Scientist: A histidine sits on a strand amid the helices and loops of this site. What is the protein, and what is the binder?

Colleague: The target is a nitrogen regulatory IIA component of the Bacillaceae PTS system, and the binder is a nanobody. Every structure and outcome here is computed, not measured.

Scientist: The target sequence is MQDDSFYQIYSNAALSTKNEVYVFLSNVARLEDPLQKEAVVKQLIQREGQGSMLIAEHVVLPHIESNKVGKSQIILIRLLHSIESWDAETKDIRLIIGVLLKENEDVQIKQKIASFMRALADEEYVDRLLTIEEEADFYKQIKR

The starting nanobody, numbered sequentially rather than by an antibody scheme, is EVQLVESGGGLVQAGGSLRLSCVASGIDIRGFFLAWYRQPPGNERDWVATIIGGLTFYADSVKGRFTVSRDNAKNTLYLQMNSLEPEDTATYYCWDRRSKIWGQGTLVTVSS

Predicted complex (target, then binder):
Amino acid sequence: MQDDSFYQIYSNAALSTKNEVYVFLSNVARLEDPLQKEAVVKQLIQREGQGSMLIAEHVVLPHIESNKVGKSQIILIRLLHSIESWDAETKDIRLIIGVLLKENEDVQIKQKIASFMRALADEEYVDRLLTIEEEADFYKQIKR
Amino acid sequence: EVQLVESGGGLVQAGGSLRLSCVASGIDIRGFFLAWYRQPPGNERDWVATIIGGLTFYADSVKGRFTVSRDNAKNTLYLQMNSLEPEDTATYYCWDRRSKIWGQGTLVTVSS
């Protein structure tokens, strides 16, 4: 069984704007209904209206908890070229960490997600995710 | 300048409750990655809980007993601690991921 399948990892992604990122997230997400992609983009936009998604320099964490999400997913996107202007106040984004949570998620899965969130508090870990040049090493930092 | 000031610590008997406050200035706490940590006497600082926007996450040792919340009007993060145990004795710190600023801490002592 693939308990680790809740990670999706994309290195060298060619996304140039915030909207492209939200569309990408909706396209790769494991939704209850694949026809609900536009609703997920709308939810991400609504969430950003509640405050900044910037968690560190160059790193944004778009996130929702939604009944449209069929399986909780952590979607990591390392950009090939930075997004120079994410929004008026958020510049030079290089790493996107999408967190799409199923409503009423299993406690064991919530614990795995919490462990990942705890790891993000480690400044050295996030700096490594931003700076590791080799693709294989990037994958290892996430799946260790 | 970013400042975080914790308060609400004190002496409480096992089974009791306390609510800690972390008042922020220089940042807007909406949507930020904020956390509570604690440092038991003679030990390293341990993660307690994280709030990121509307999402909350807890260490296993406190899940079900502690609740993180915030009051955006007061720019304040809270930690509600219920069913306290002597092993919860520690100095509690709030922390902001973006600014990397720690508060000065507030001491919680849980007596048996």

Quick sanity check on the binder change Phe33Leu: gain, loss, or wash?

Colleague: A large predicted loss. In CDR1, Phe33 rests against the target's Ile55, Leu120 and Ala121, while the leucine variant has no reliable placement. This hydrophobic patch probably needs the broader ring.

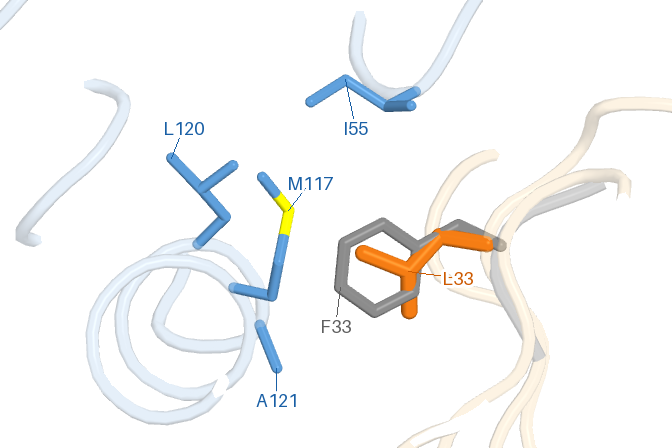
Phe33Leu near target Ile55, Met117, Leu120 and Ala121, with the old side chain gray, the new one orange and target residues blue. Only one of the repeated predictions is pictured each time, with dashes for its possible hydrogen bonds; some don't hold up in repeat predictions, and the text doesn't count them.

Scientist: How would you rate Tyr58Phe?

Colleague: Harmful, most likely. This CDR2 tyrosine has no lasting contact with the target, yet removing its hydroxyl leaves the pose uncertain. The contacts don't explain it.

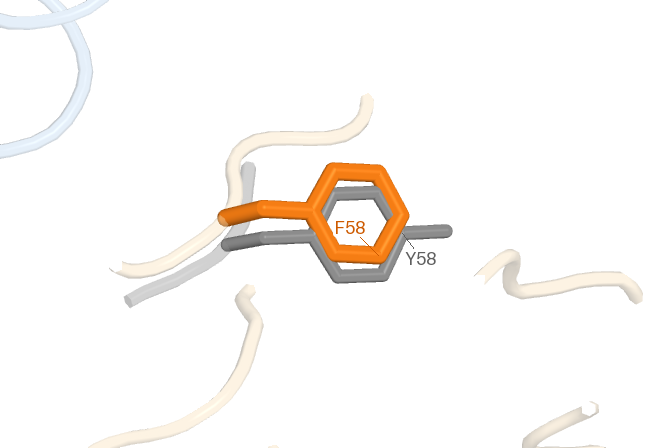
Tyr58Phe, with no target residue close enough to draw.

Scientist: Does Phe57Leu + Tyr58Trp weaken the interaction?

Colleague: Yes, in the prediction. Phe57 in CDR2 covers the target's helical Ile113, Ala114 and Met117, and the variant finds no dependable pose. Leucine may cover too little, but the change at 58 could also be responsible.

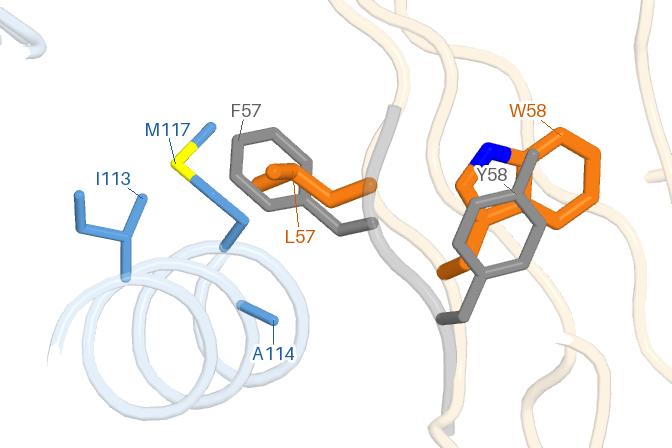
Phe57Leu + Tyr58Trp near target Ile113, Ala114 and Met117.

Scientist: Would Lys100Asp help or hurt?

Colleague: It is predicted to hurt badly. Lys100 in CDR3 lies against the target's Glu123. Aspartate would set acid beside acid, which may be why no clear binding mode emerges.

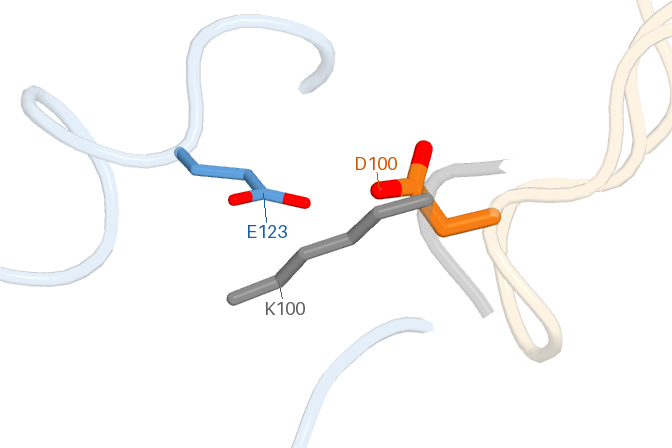
Lys100Asp near target Glu123.

Scientist: Would Phe33Ile outcompete the current lead?

Colleague: No, it would plausibly lose by a wide margin. The ring's contacts with target Ile55, Leu120 and Ala121 give way to an unresolved pose. Like leucine, isoleucine suggests that being hydrophobic is not enough here.

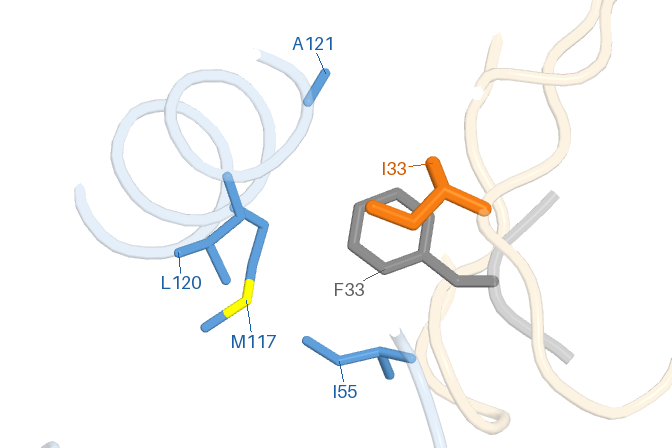
Phe33Ile near target Ile55, Met117, Leu120 and Ala121.

Scientist: Tighter or looser after Gly53Trp?

Colleague: Much looser, as modelled. Gly53 in CDR2 just grazes the target's Arg47 and His63. The variant has no convincing placement, presumably because an indole cannot fit there.

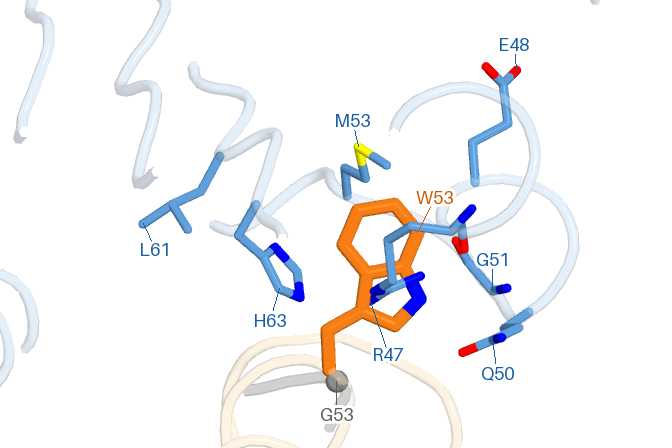
Gly53Trp laid onto the earlier pose, near target Arg47, Gln50 and His63.

Scientist: Is Ile52Arg a gain, a loss, or a wash?

Colleague: A heavy computed loss. Ile52 in CDR2 touches the target's Leu61 and makes a backbone hydrogen bond to its His63. With arginine the pose is doubtful; a long, charged side chain probably suits this confined spot poorly.

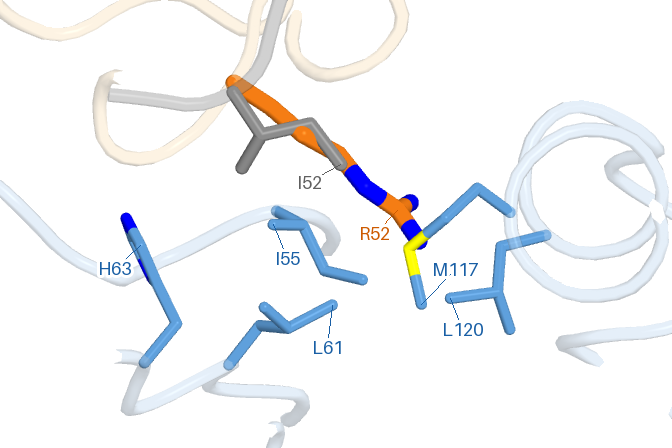
Ile52Arg laid onto the earlier pose, near target Leu61, His63 and Met117.

Scientist: What's your rating of Gly31Lys + Leu55Ile?

Colleague: Very harmful, most likely. Gly31 in CDR1 brushes target Arg47 and the Gln50 to Ser52 stretch, while Leu55 in CDR2 leans on target His63 and Leu101. The variant yields no trustworthy pose. Lysine could crowd or repel Arg47, or isoleucine's branching could spoil the fit, and this trial can't separate the two.

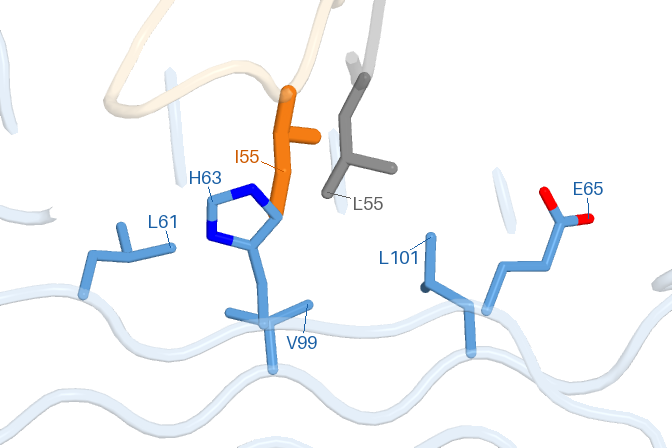
Leu55Ile near target Leu61, His63 and Leu101.

Scientist: Does Gly53Pro weaken the interaction?

Colleague: No, predicted binding is essentially unaffected. Proline sits against target Arg47 and Gln50 and makes a backbone hydrogen bond to His63. The binder's Ile52 loses its own bond to that histidine but packs against it, and Phe33 reaches target Met117. A compact ring seems to fit where tryptophan doesn't, but without a gain the starting design remains the current lead.

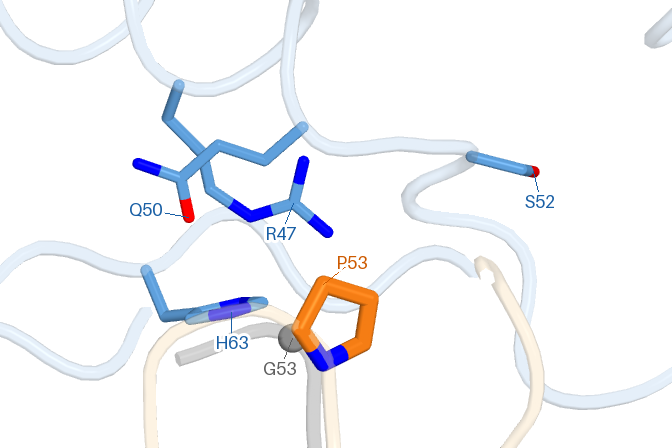
Gly53Pro near target Arg47, Gln50, Ser52 and His63.

Scientist: Does Lys100Glu help or hurt?

Colleague: It is expected to hurt severely. Lysine's contact with target Glu123 gives way to an uncertain pose. Both acids fare poorly, which points to charge more than length.

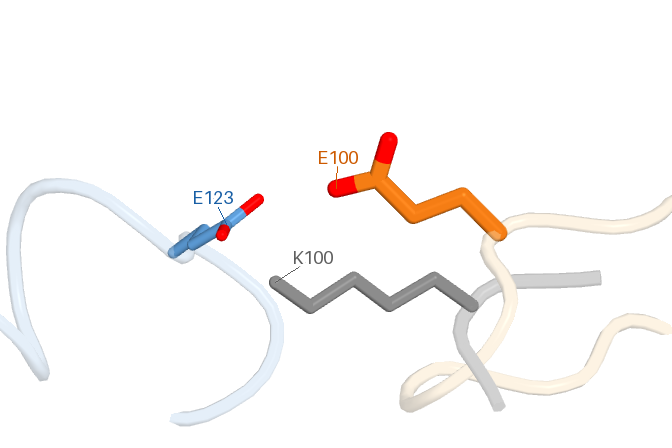
Lys100Glu near target Glu123.

Scientist: Would Ile52Thr + Ser99Asn outcompete the current lead?

Colleague: Yes, plausibly by a lot, and both changes carry forward. Thr52 gives up target Leu61 but keeps the backbone bond to His63, adds another hydrogen bond to it and nestles against it. A small hydroxyl-bearing side chain is a natural partner for histidine.

Elsewhere, the binder's Gly31 gains a backbone bond to Arg47, Phe32 meets Ser52 and Phe33 picks up Leu61, while Leu55 leaves Leu101 and Trp95 leaves Ala121. Position 99 in CDR3 has no persistent contact either way. Threonine is the likelier cause, but neither change is tried alone.

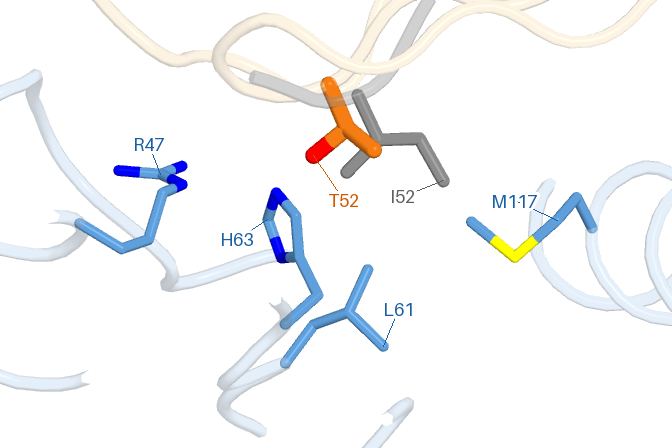
Ile52Thr near target Arg47, Leu61, His63 and Met117.

Scientist: Is binding tighter or looser with Gly31Trp?

Colleague: Far looser, by prediction. Gly31 now holds target Arg47 through its backbone, and the tryptophan variant has no settled pose. Bulk probably prevents that close approach, which would fit the earlier lysine result too.

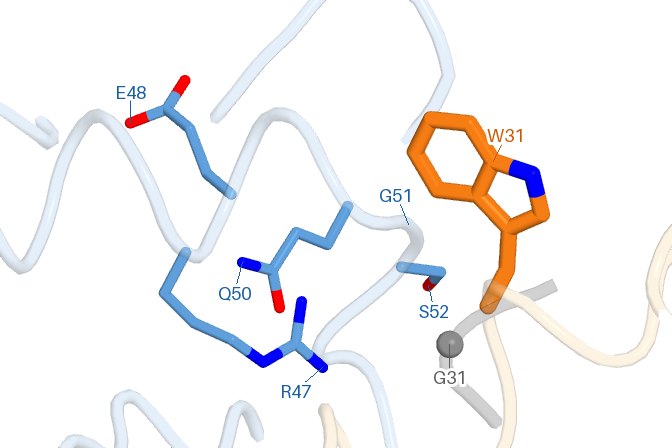
Gly31Trp laid onto the earlier pose, near target Arg47, Gln50, Gly51 and Ser52.

Scientist: Quick check on Gly54Glu: gain, loss, or wash?

Colleague: A predicted gain, so it joins the current lead. Gly54 in CDR2 only skims the target's Gln50, whereas glutamate lies against it. The added polar surface may account for the improvement, though no hydrogen bond or salt bridge appears.

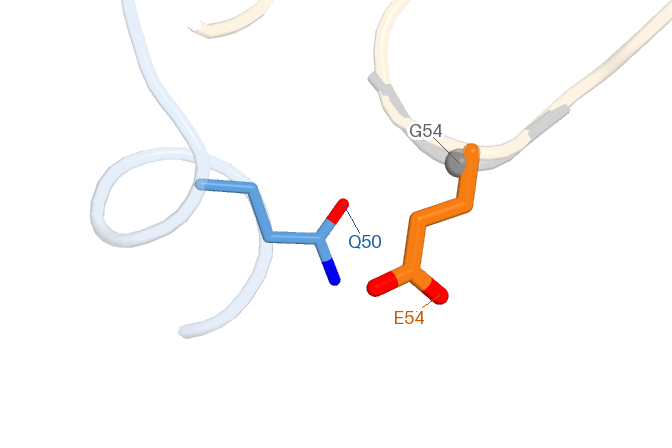
Gly54Glu near target Gln50.

Scientist: How does Arg98Lys rate?

Colleague: Neutral, most likely, so arginine stays. Either side chain lies along the target's Leu54 and Ile55, suggesting that the long hydrocarbon stem does the work at this CDR3 position. The binder's Arg97 gains a hydrogen bond to the Ile55 backbone, without evident benefit.

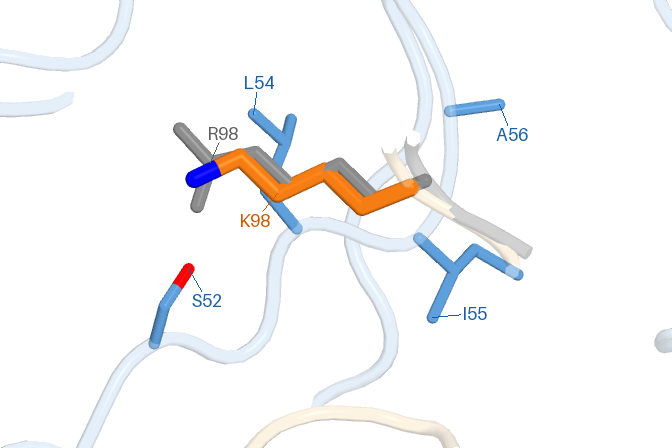
Arg98Lys near target Ser52, Leu54, Ile55 and Ala56.

Scientist: Does Phe57Trp weaken the interaction?

Colleague: Yes, it weakens the modelled interaction. Tryptophan keeps target Ile113, Ala114 and Met117 but loses Leu101, which Phe57 reaches in the current lead. The binder's Arg30 picks up Gly51, but Thr52 loses a hydrogen bond to His63. The larger ring may nudge CDR2 out of position.

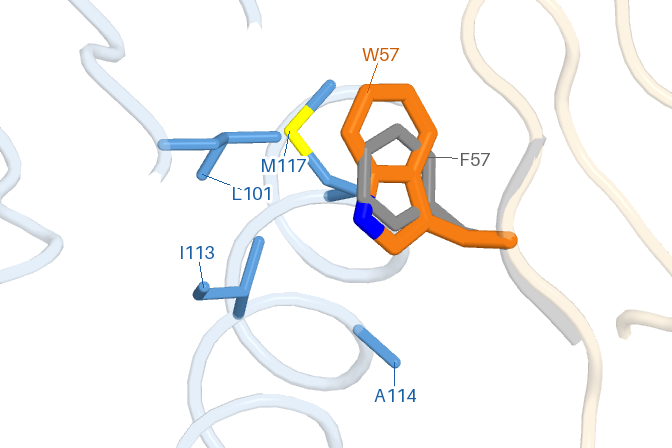
Phe57Trp near target Leu101, Ile113, Ala114 and Met117.

Scientist: Would Phe32Ile help or hurt?

Colleague: It is predicted to help, and it is kept. Phe32 in CDR1 rests on the target's Ser52, which isoleucine hardly reaches. The binder's Phe33 also loses Met117, and Phe57 loses Ala114, so the contacts don't account for this gain.

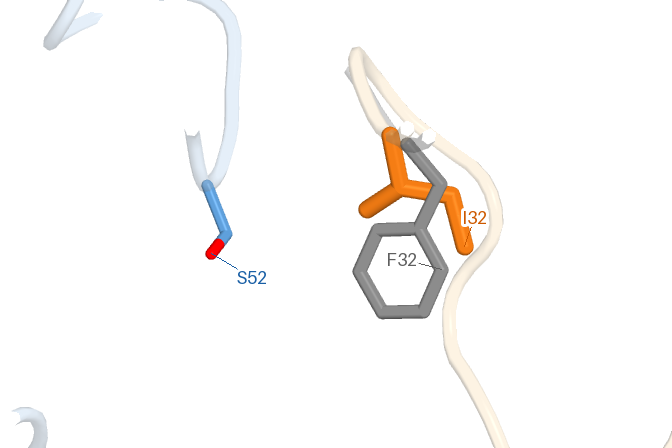
Phe32Ile near target Ser52.

Scientist: Which design comes out best overall?

Colleague: The one with Phe32Ile + Ile52Thr + Gly54Glu + Ser99Asn. It has a confidently modelled interface and is predicted to bind far better than the start: EVQLVESGGGLVQAGGSLRLSCVASGIDIRGIFLAWYRQPPGNERDWVATITGELTFYADSVKGRFTVSRDNAKNTLYLQMNSLEPEDTATYYCWDRRNKIWGQGTLVTVSS

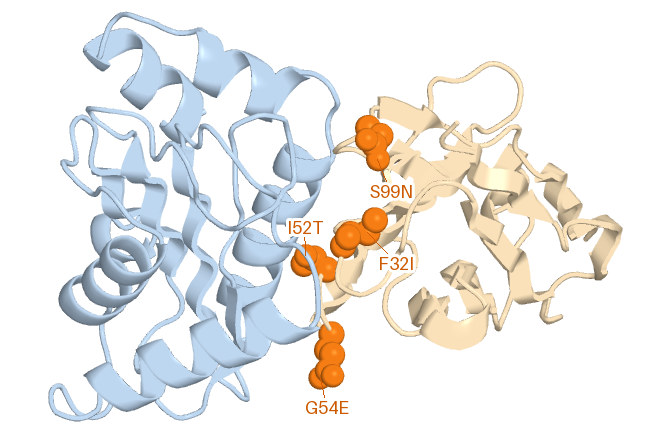
The final complex, with the target pale blue, the binder pale orange and side chains that differ from the start as orange spheres.

Scientist: So what does this target want from a binder?

Colleague: The predictions favor phenylalanine at binder position 33, over target Ile55, Leu61, Leu120 and Ala121, and again at 57, over Leu101, Ile113 and Met117. Target His63 appears to suit a small hydrogen-bonding threonine at 52, with Leu55 alongside. Position 31 does best as glycine, and 53 as glycine or proline. Glutamate at 54, isoleucine at 32 and tyrosine at 58 are preferred, for less certain reasons.

In CDR3, the predictions favor long basic side chains. Arg97 and Lys100 form salt bridges with target Asp127 in the final model, and arginine or lysine at 98 covers target Leu54 and Ile55. The framework's Tyr37 and Trp47 add contacts to the helix around target Arg118 and Ala121, though they are never varied.

The predictions argue against acids at 100, bulk at 31 or 53, arginine at 52, leucine or isoleucine at 33, and tryptophan at 57.